Researcher: The target is a 2'-5' RNA ligase family protein from Cyanophyceae, possibly a single domain of it: MSQSSAPLVLTLKLDGHSFDRFNSLRQQHFPPERNFLPAHITLFHALPSQHERSICHTLQEVCSQTSVLPLIFPTLRCLGNGVAIEVESSELLQIHQDLAYRWKNWLTPQDRQRYRSHITIQNKVSPEQARQLYDRLLPEWQLQQGQGEGLLLWYYKGGPWELVQEFGFSQTNNANK

The starting design is a 65-residue minibinder: SSEEIDALIDEAPEYSYLDHDGMDDAVEFLLREMNAFLRAGGRFTPRQQAWYEFFQFMRAVARRR

Co-folded model of the target and the binder:
Amino acid sequence: MSQSSAPLVLTLKLDGHSFDRFNSLRQQHFPPERNFLPAHITLFHALPSQHERSICHTLQEVCSQTSVLPLIFPTLRCLGNGVAIEVESSELLQIHQDLAYRWKNWLTPQDRQRYRSHITIQNKVSPEQARQLYDRLLPEWQLQQGQGEGLLLWYYKGGPWELVQEFGFSQTNNANK
Amino acid sequence: SSEEIDALIDEAPEYSYLDHDGMDDAVEFLLREMNAFLRAGGRFTPRQQAWYEFFQFMRAVARRR
């Protein structure tokens, strides 16, 4: 009986401009009856809530030593029942690898897979609808850039997520005069 | 066959099929195929067993809503 121990979700905090842009796409194309979440970049889908304090401690440590991350959004990917934006960042991959190693005994099979960062803008549609959207958007897709500003930890409660804590990345060290 | 189960496992969890938006159709399909494999006398490898238990967990979480 683990109904009181909601699994934890870890996501990357996008810069505001990228979030607004991609969340608008999600609002347009994700079926509204099934769209409980804003646009997001997931690192881990189901971390064990019984280790929440340890997880938060690790996140504070890692994020305090991490600068704001550059992100590239080079293209789209057609999923079987939706469309996602591909996300590329060697810095994000390094953070994911470090956390996956530290938490290796706690990872679900989904979270042990090869990490392929993405932002889902459509799901829960027919394969034909997914392909139509992909074919319409891809020719006009230009390489875009953005930033990851921190990590967000959430409780998964069967619908909308409930924020546990935000962990900001460090600003660039400035010799400001 | 065991190889067919592995192929299904490798294909279905990629990207958004098992996200928290209720990936119920993919999970239900995979569980149906895996249950059929067991009924035919199949035995899961340790990897297949871990995924089977995970799919059952995800289905239960989705159904609590």

Where does it sit?

Modeller: Across a site with an aromatic patch around target Y156 and W161, a stretch from T108 to Q113, and basic residues such as R26 and R116. The binder mainly uses helix 3 and the loop after helix 1. All structures and outcomes here are computed predictions, untested by experiment.

Researcher: Each trial makes a replacement in the working design, the best binder so far. What is your verdict on F54Y?

Modeller: Very favourable; predicted binding rises sharply. In helix 3, either ring rests against target T108, P109 and Q110, but tyrosine adds a hydrogen bond to Q110. Gaining a polar bond without sacrificing packing probably helps, as may new contacts elsewhere, including a salt bridge from binder D24 to target R34. F54Y joins the working design.

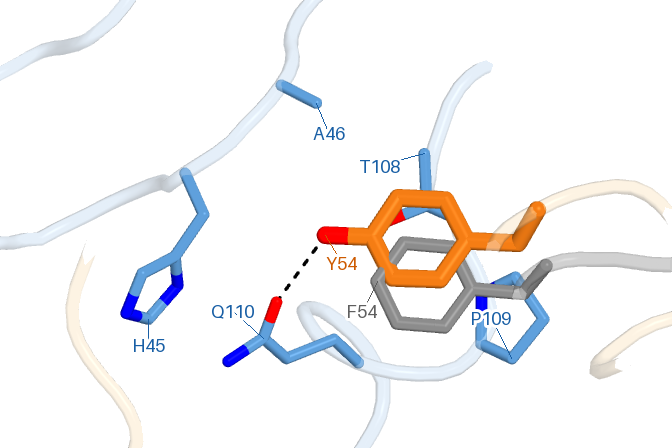
F54Y near target T108, P109 and Q110, with the old side chain gray, the new one orange and target residues blue. The close-ups each come from a single predicted structure, whose polar contacts are dashed; the text follows the consensus of the predictions, so the two can differ.

Researcher: Should D25Y bind worse than the working design?

Modeller: Yes, it is predicted to be worse. The helix 2 aspartate forms salt bridges with target R34 and K124, whereas tyrosine finds no lasting partner. Those positive residues appear to want a negative charge opposite them, so D25 stays.

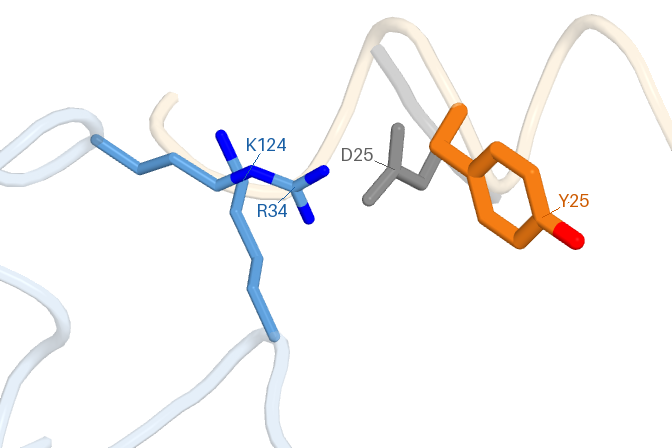
D25Y beside target R34 and K124.

Researcher: What's A62I likely to do to binding?

Modeller: Enhance it, by the predictions. Alanine in helix 3 only grazes target Y156 and G158, while the larger isoleucine settles against both, plausibly filling spare room. Binder R65 also gains contact with target G158. A62I is carried forward.

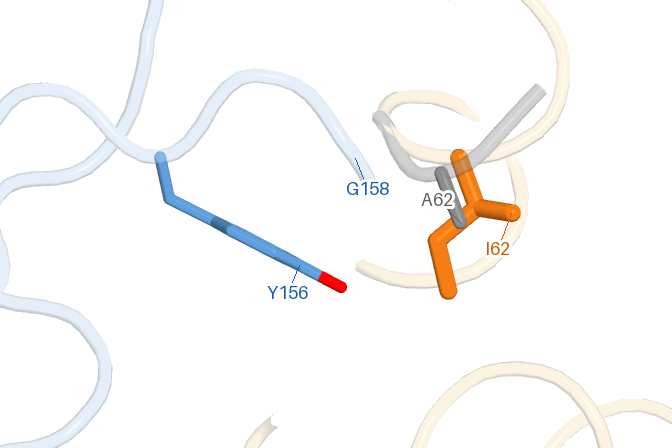
A62I beside target Y156 and G158.

Researcher: Does binding get worse or better with S16L?

Modeller: Most likely neither, as modelled. This loop serine brushes target L79 and N123, and leucine makes no persistent contact, so its extra hydrophobic surface seems to go unused. S16 stays.

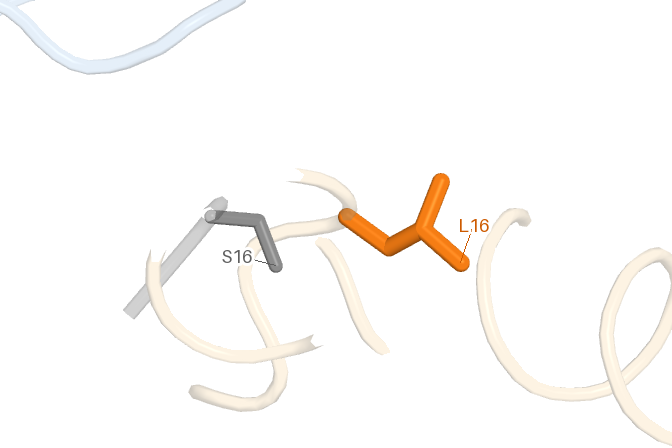
S16L, with the old binder overlaid on the new pose and no target residue close enough to draw.

Researcher: Evaluate the effect of R65A on affinity.

Modeller: Predicted affinity decreases. The binder's terminal arginine lies against target G158, which alanine hardly reaches. Binder I62 also loses its contact there, and binder D19 its hydrogen bond to target H118. The long side chain may help seat this end of the binder, and it is retained.

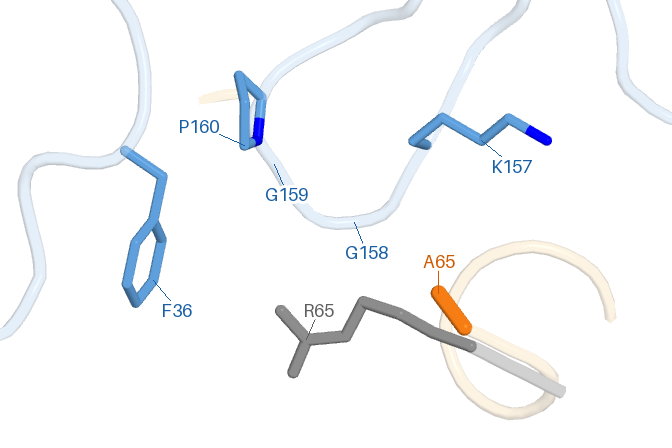
R65A near target F36, K157, G158 and G159.

Researcher: What verdict would you give D21W?

Modeller: Very unfavourable; computed binding drops steeply. The loop aspartate pairs with the charge of target R26 and fits against F30, T120 and N123. Tryptophan instead meets target R34, F36 and K124, and the binder shifts, losing hydrogen bonds to target Q110 and H118. Its new contacts apparently cannot repay the lost charge and fit. D21 stays.

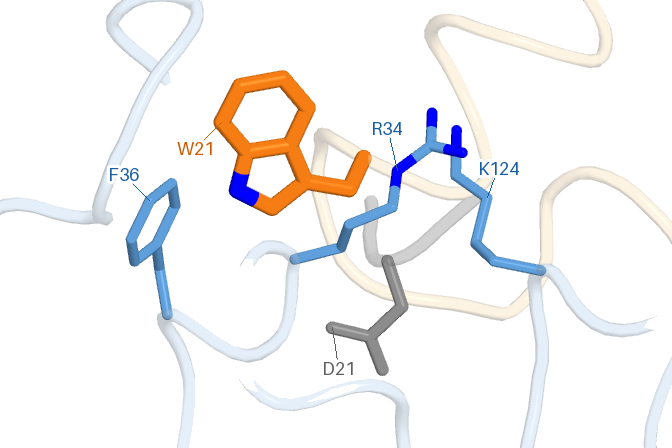
D21W near target R34, F36 and K124, with the old binder overlaid on the new pose.

Researcher: Would you expect M58S to bind worse than the working design?

Modeller: Yes, far worse in the prediction. Methionine reaches from helix 3 to the ring of target Y156, while the short, polar serine holds no contact. Hydrogen bonds from binder L18 and D19 also disappear, suggesting that this hydrophobic packing supports the wider interface. M58 is kept.

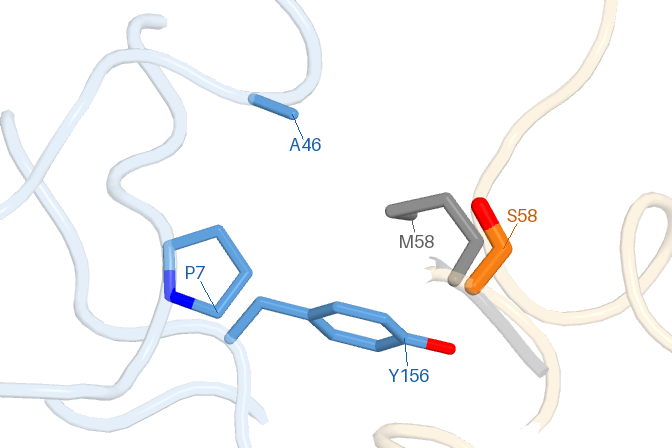
M58S near target P7, A46 and Y156.

Researcher: What is Y17L likely to do?

Modeller: Likely nothing to predicted binding. The loop tyrosine lies against target R77, L79 and H118, and leucine maintains none of that. The contacts do not explain why the loss is tolerated. The working design keeps Y17.

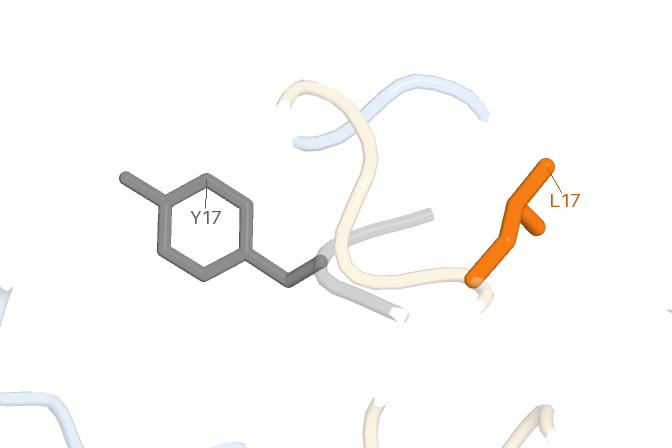
Y17L, with the old binder overlaid on the new pose and no target residue within drawing range.

Researcher: Is binding better or worse with Y15L?

Modeller: Neither, according to the predictions. This helix 1 tyrosine skims target L79 and G80, and leucine skims target Q110 and Q113. Binder D19 meanwhile trades a hydrogen bond with target H118 for one with H40. Neither side chain at position 15 seems to contribute much, and Y15 remains.

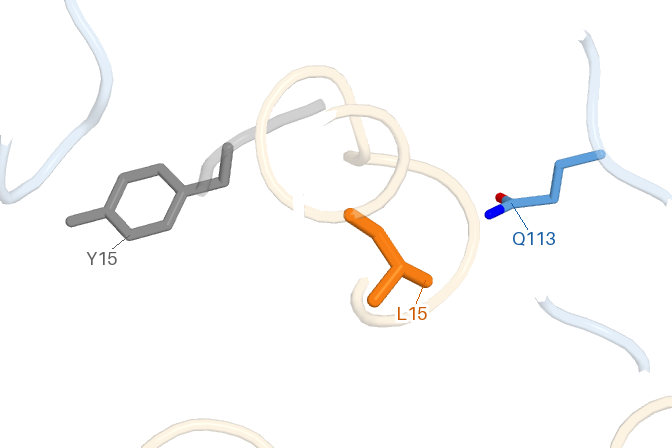
Y15L near target Q113, with the old binder overlaid on the new pose.

Researcher: How do you assess the effect of H20I on affinity?

Modeller: There is no discernible effect on computed affinity. The loop histidine touches target V9, H45, Y156 and W161 and hydrogen-bonds to the H45 backbone. Isoleucine retains only the packing against Y156 and W161, which may be the part that matters. H20 stays.

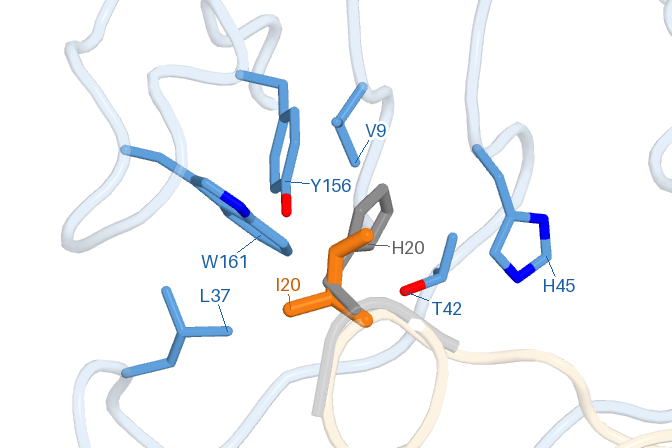
H20I among target V9, H45, Y156 and W161.

Researcher: And your verdict on Y17Q?

Modeller: Neutral; predicted binding is flat. Glutamine, like leucine, gives up the contacts with target R77, L79 and H118. With both a polar and a hydrophobic replacement tolerated, the ring looks dispensable, though the working design is unchanged.

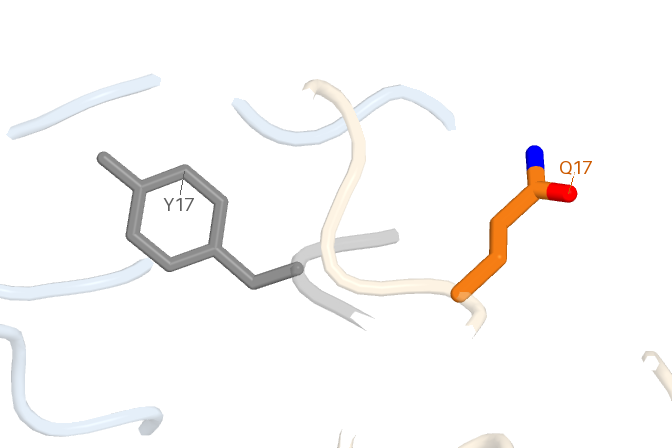
Y17Q, with the old binder overlaid on the new pose and no target residue near enough to show.

Researcher: Should Y54I bind worse than the working design?

Modeller: Yes, it is expected to be far worse. Tyrosine supplies packing along target T108, P109 and Q110, plus the hydrogen bond to Q110. With isoleucine the binder cannot be placed reliably, so its contacts are unknown. Since phenylalanine also packs here, I infer that a flat ring provides the fit and the hydroxyl improves it. Y54 stays.

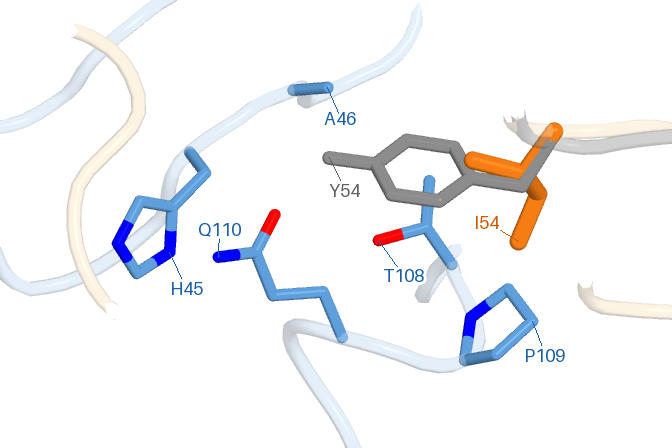
Y54I near target T108, P109 and Q110, with the variant overlaid on the earlier design's pose.

Researcher: What's P13L likely to do to binding?

Modeller: The prediction is that it enhances it. Proline in helix 1 scarcely meets target Q113, while leucine rests against it. New hydrogen bonds link the backbones of binder E14 and Y17 to target R77 and Q110, respectively, and binder D19 to target H45. Longer reach and release from proline's backbone constraint could both contribute. P13L is carried forward.

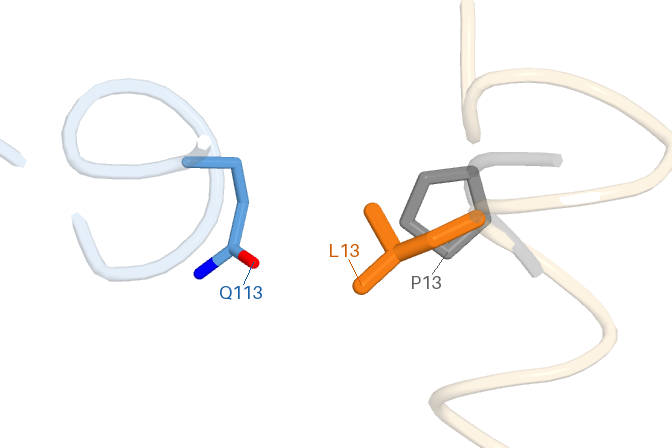
P13L beside target Q113.

Researcher: Does D19P make binding worse or better?

Modeller: Much worse, as modelled. The loop aspartate hydrogen-bonds to target H45 and H118, whereas proline merely leans on H45. Binder E14 also loses its bonds to target R77, and binder Y17 its backbone bond to target Q110. Proline removes the carboxylate and may distort the loop too. D19 stays.

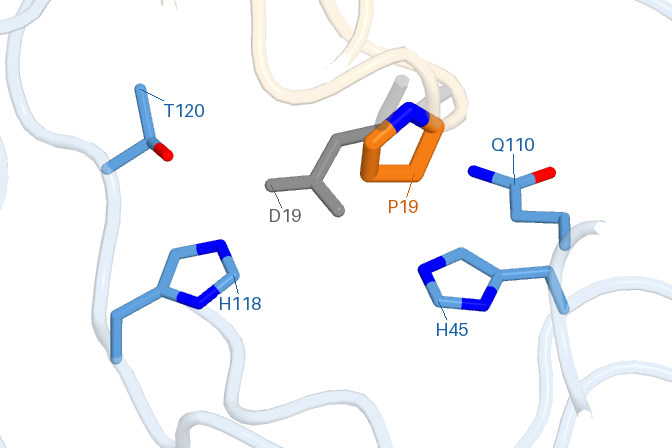
D19P among target H45, Q110, H118 and T120.

Researcher: Evaluate D25E for affinity.

Modeller: Predicted affinity is essentially unchanged. Glutamate preserves the salt bridges to target R34 and K124, although binder E14 loses its own. Set beside D25Y, this suggests that charge matters more than length at position 25. The aspartate remains.

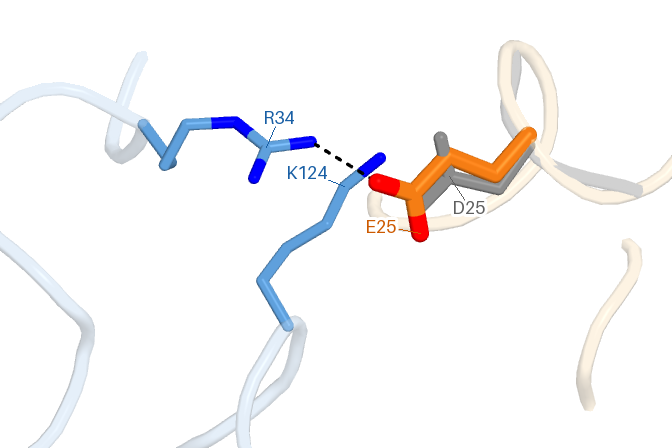
D25E beside target R34 and K124.

Researcher: What verdict does E14D get?

Modeller: Neutral; computed binding holds level. The helix 1 glutamate forms salt bridges with target R77 and R116, while the shorter aspartate only just reaches R77. Binder Y17 and D19 lose contacts too, so the contacts alone do not account for the result. E14 is retained.

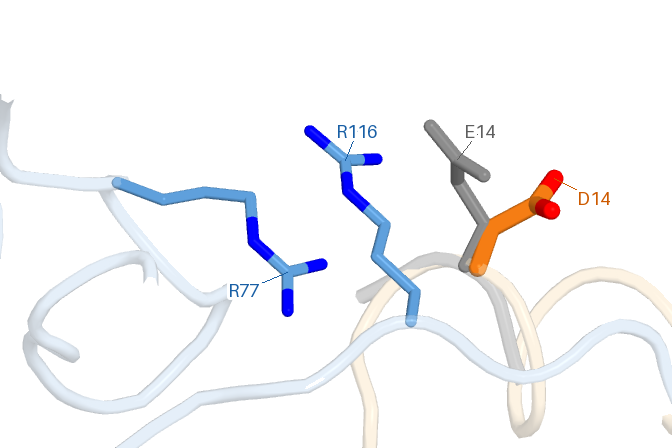
E14D beside target R77 and R116.

Researcher: Would M23E bind worse than the working design?

Modeller: Yes, weaker binding is predicted. Methionine in helix 2 lightly touches target Q110 and Y156. Glutamate gains packing and a hydrogen bond with Y156, but the binder loses bonds to target R77 and G80. Drawing a charge out of water beside an aromatic patch may cost more than the new bond returns. M23 stays.

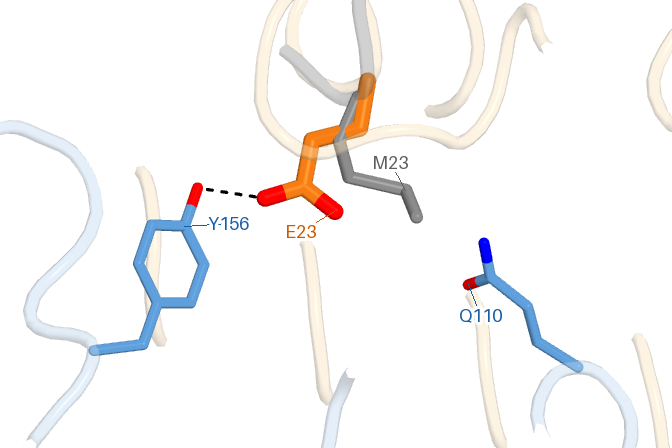
M23E near target Q110 and Y156.

Researcher: Is G22Y better or worse for binding?

Modeller: Most likely neither, on the predictions. The loop glycine grazes target N123 and K124, and tyrosine lies against N123. There seems to be room for a ring but little reward, so G22 stays.

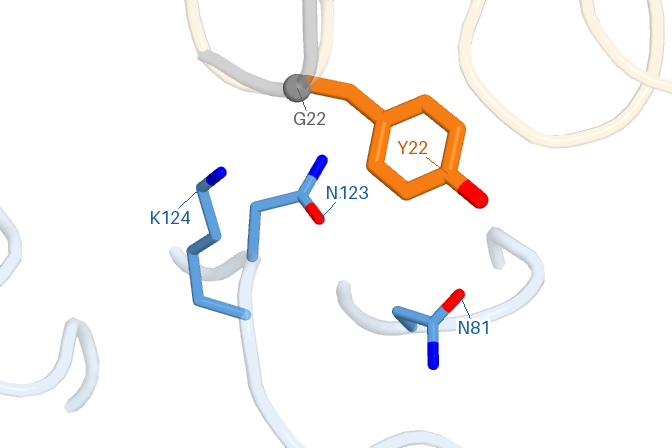
G22Y near target N81, N123 and K124.

Researcher: Which design is best overall?

Modeller: The one combining F54Y, A62I and P13L, predicted to bind far better than the start: SSEEIDALIDEALEYSYLDHDGMDDAVEFLLREMNAFLRAGGRFTPRQQAWYEYFQFMRAVIRRR

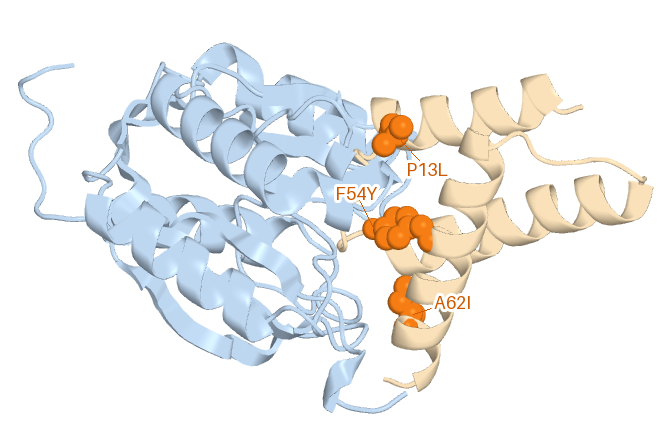
The final complex, with the target pale blue, the binder pale orange and side chains that differ from the start as orange spheres.

Researcher: What does this target want from a binder?

Modeller: The predictions favour close packing along binder helix 3: tyrosine at 54 against target T108 to Q110, methionine at 58 on target Y156, and a larger hydrophobe such as isoleucine at 62. They also prefer arginine to alanine at binder position 65, and leucine to proline at 13.

On the polar side, they favour aspartate at binder position 19 for target H45 and H118, aspartate at 21 for target R26, and either acidic residue at 25 for target R34 and K124. Binder positions 14 to 17, 20 and 22 tolerate the replacements tried. The changes they disfavour are losing the ring at 54, trimming 58 or 65, putting proline at 19, swapping the acids at 21 or 25 for bulky aromatics, and adding a negative charge at 23.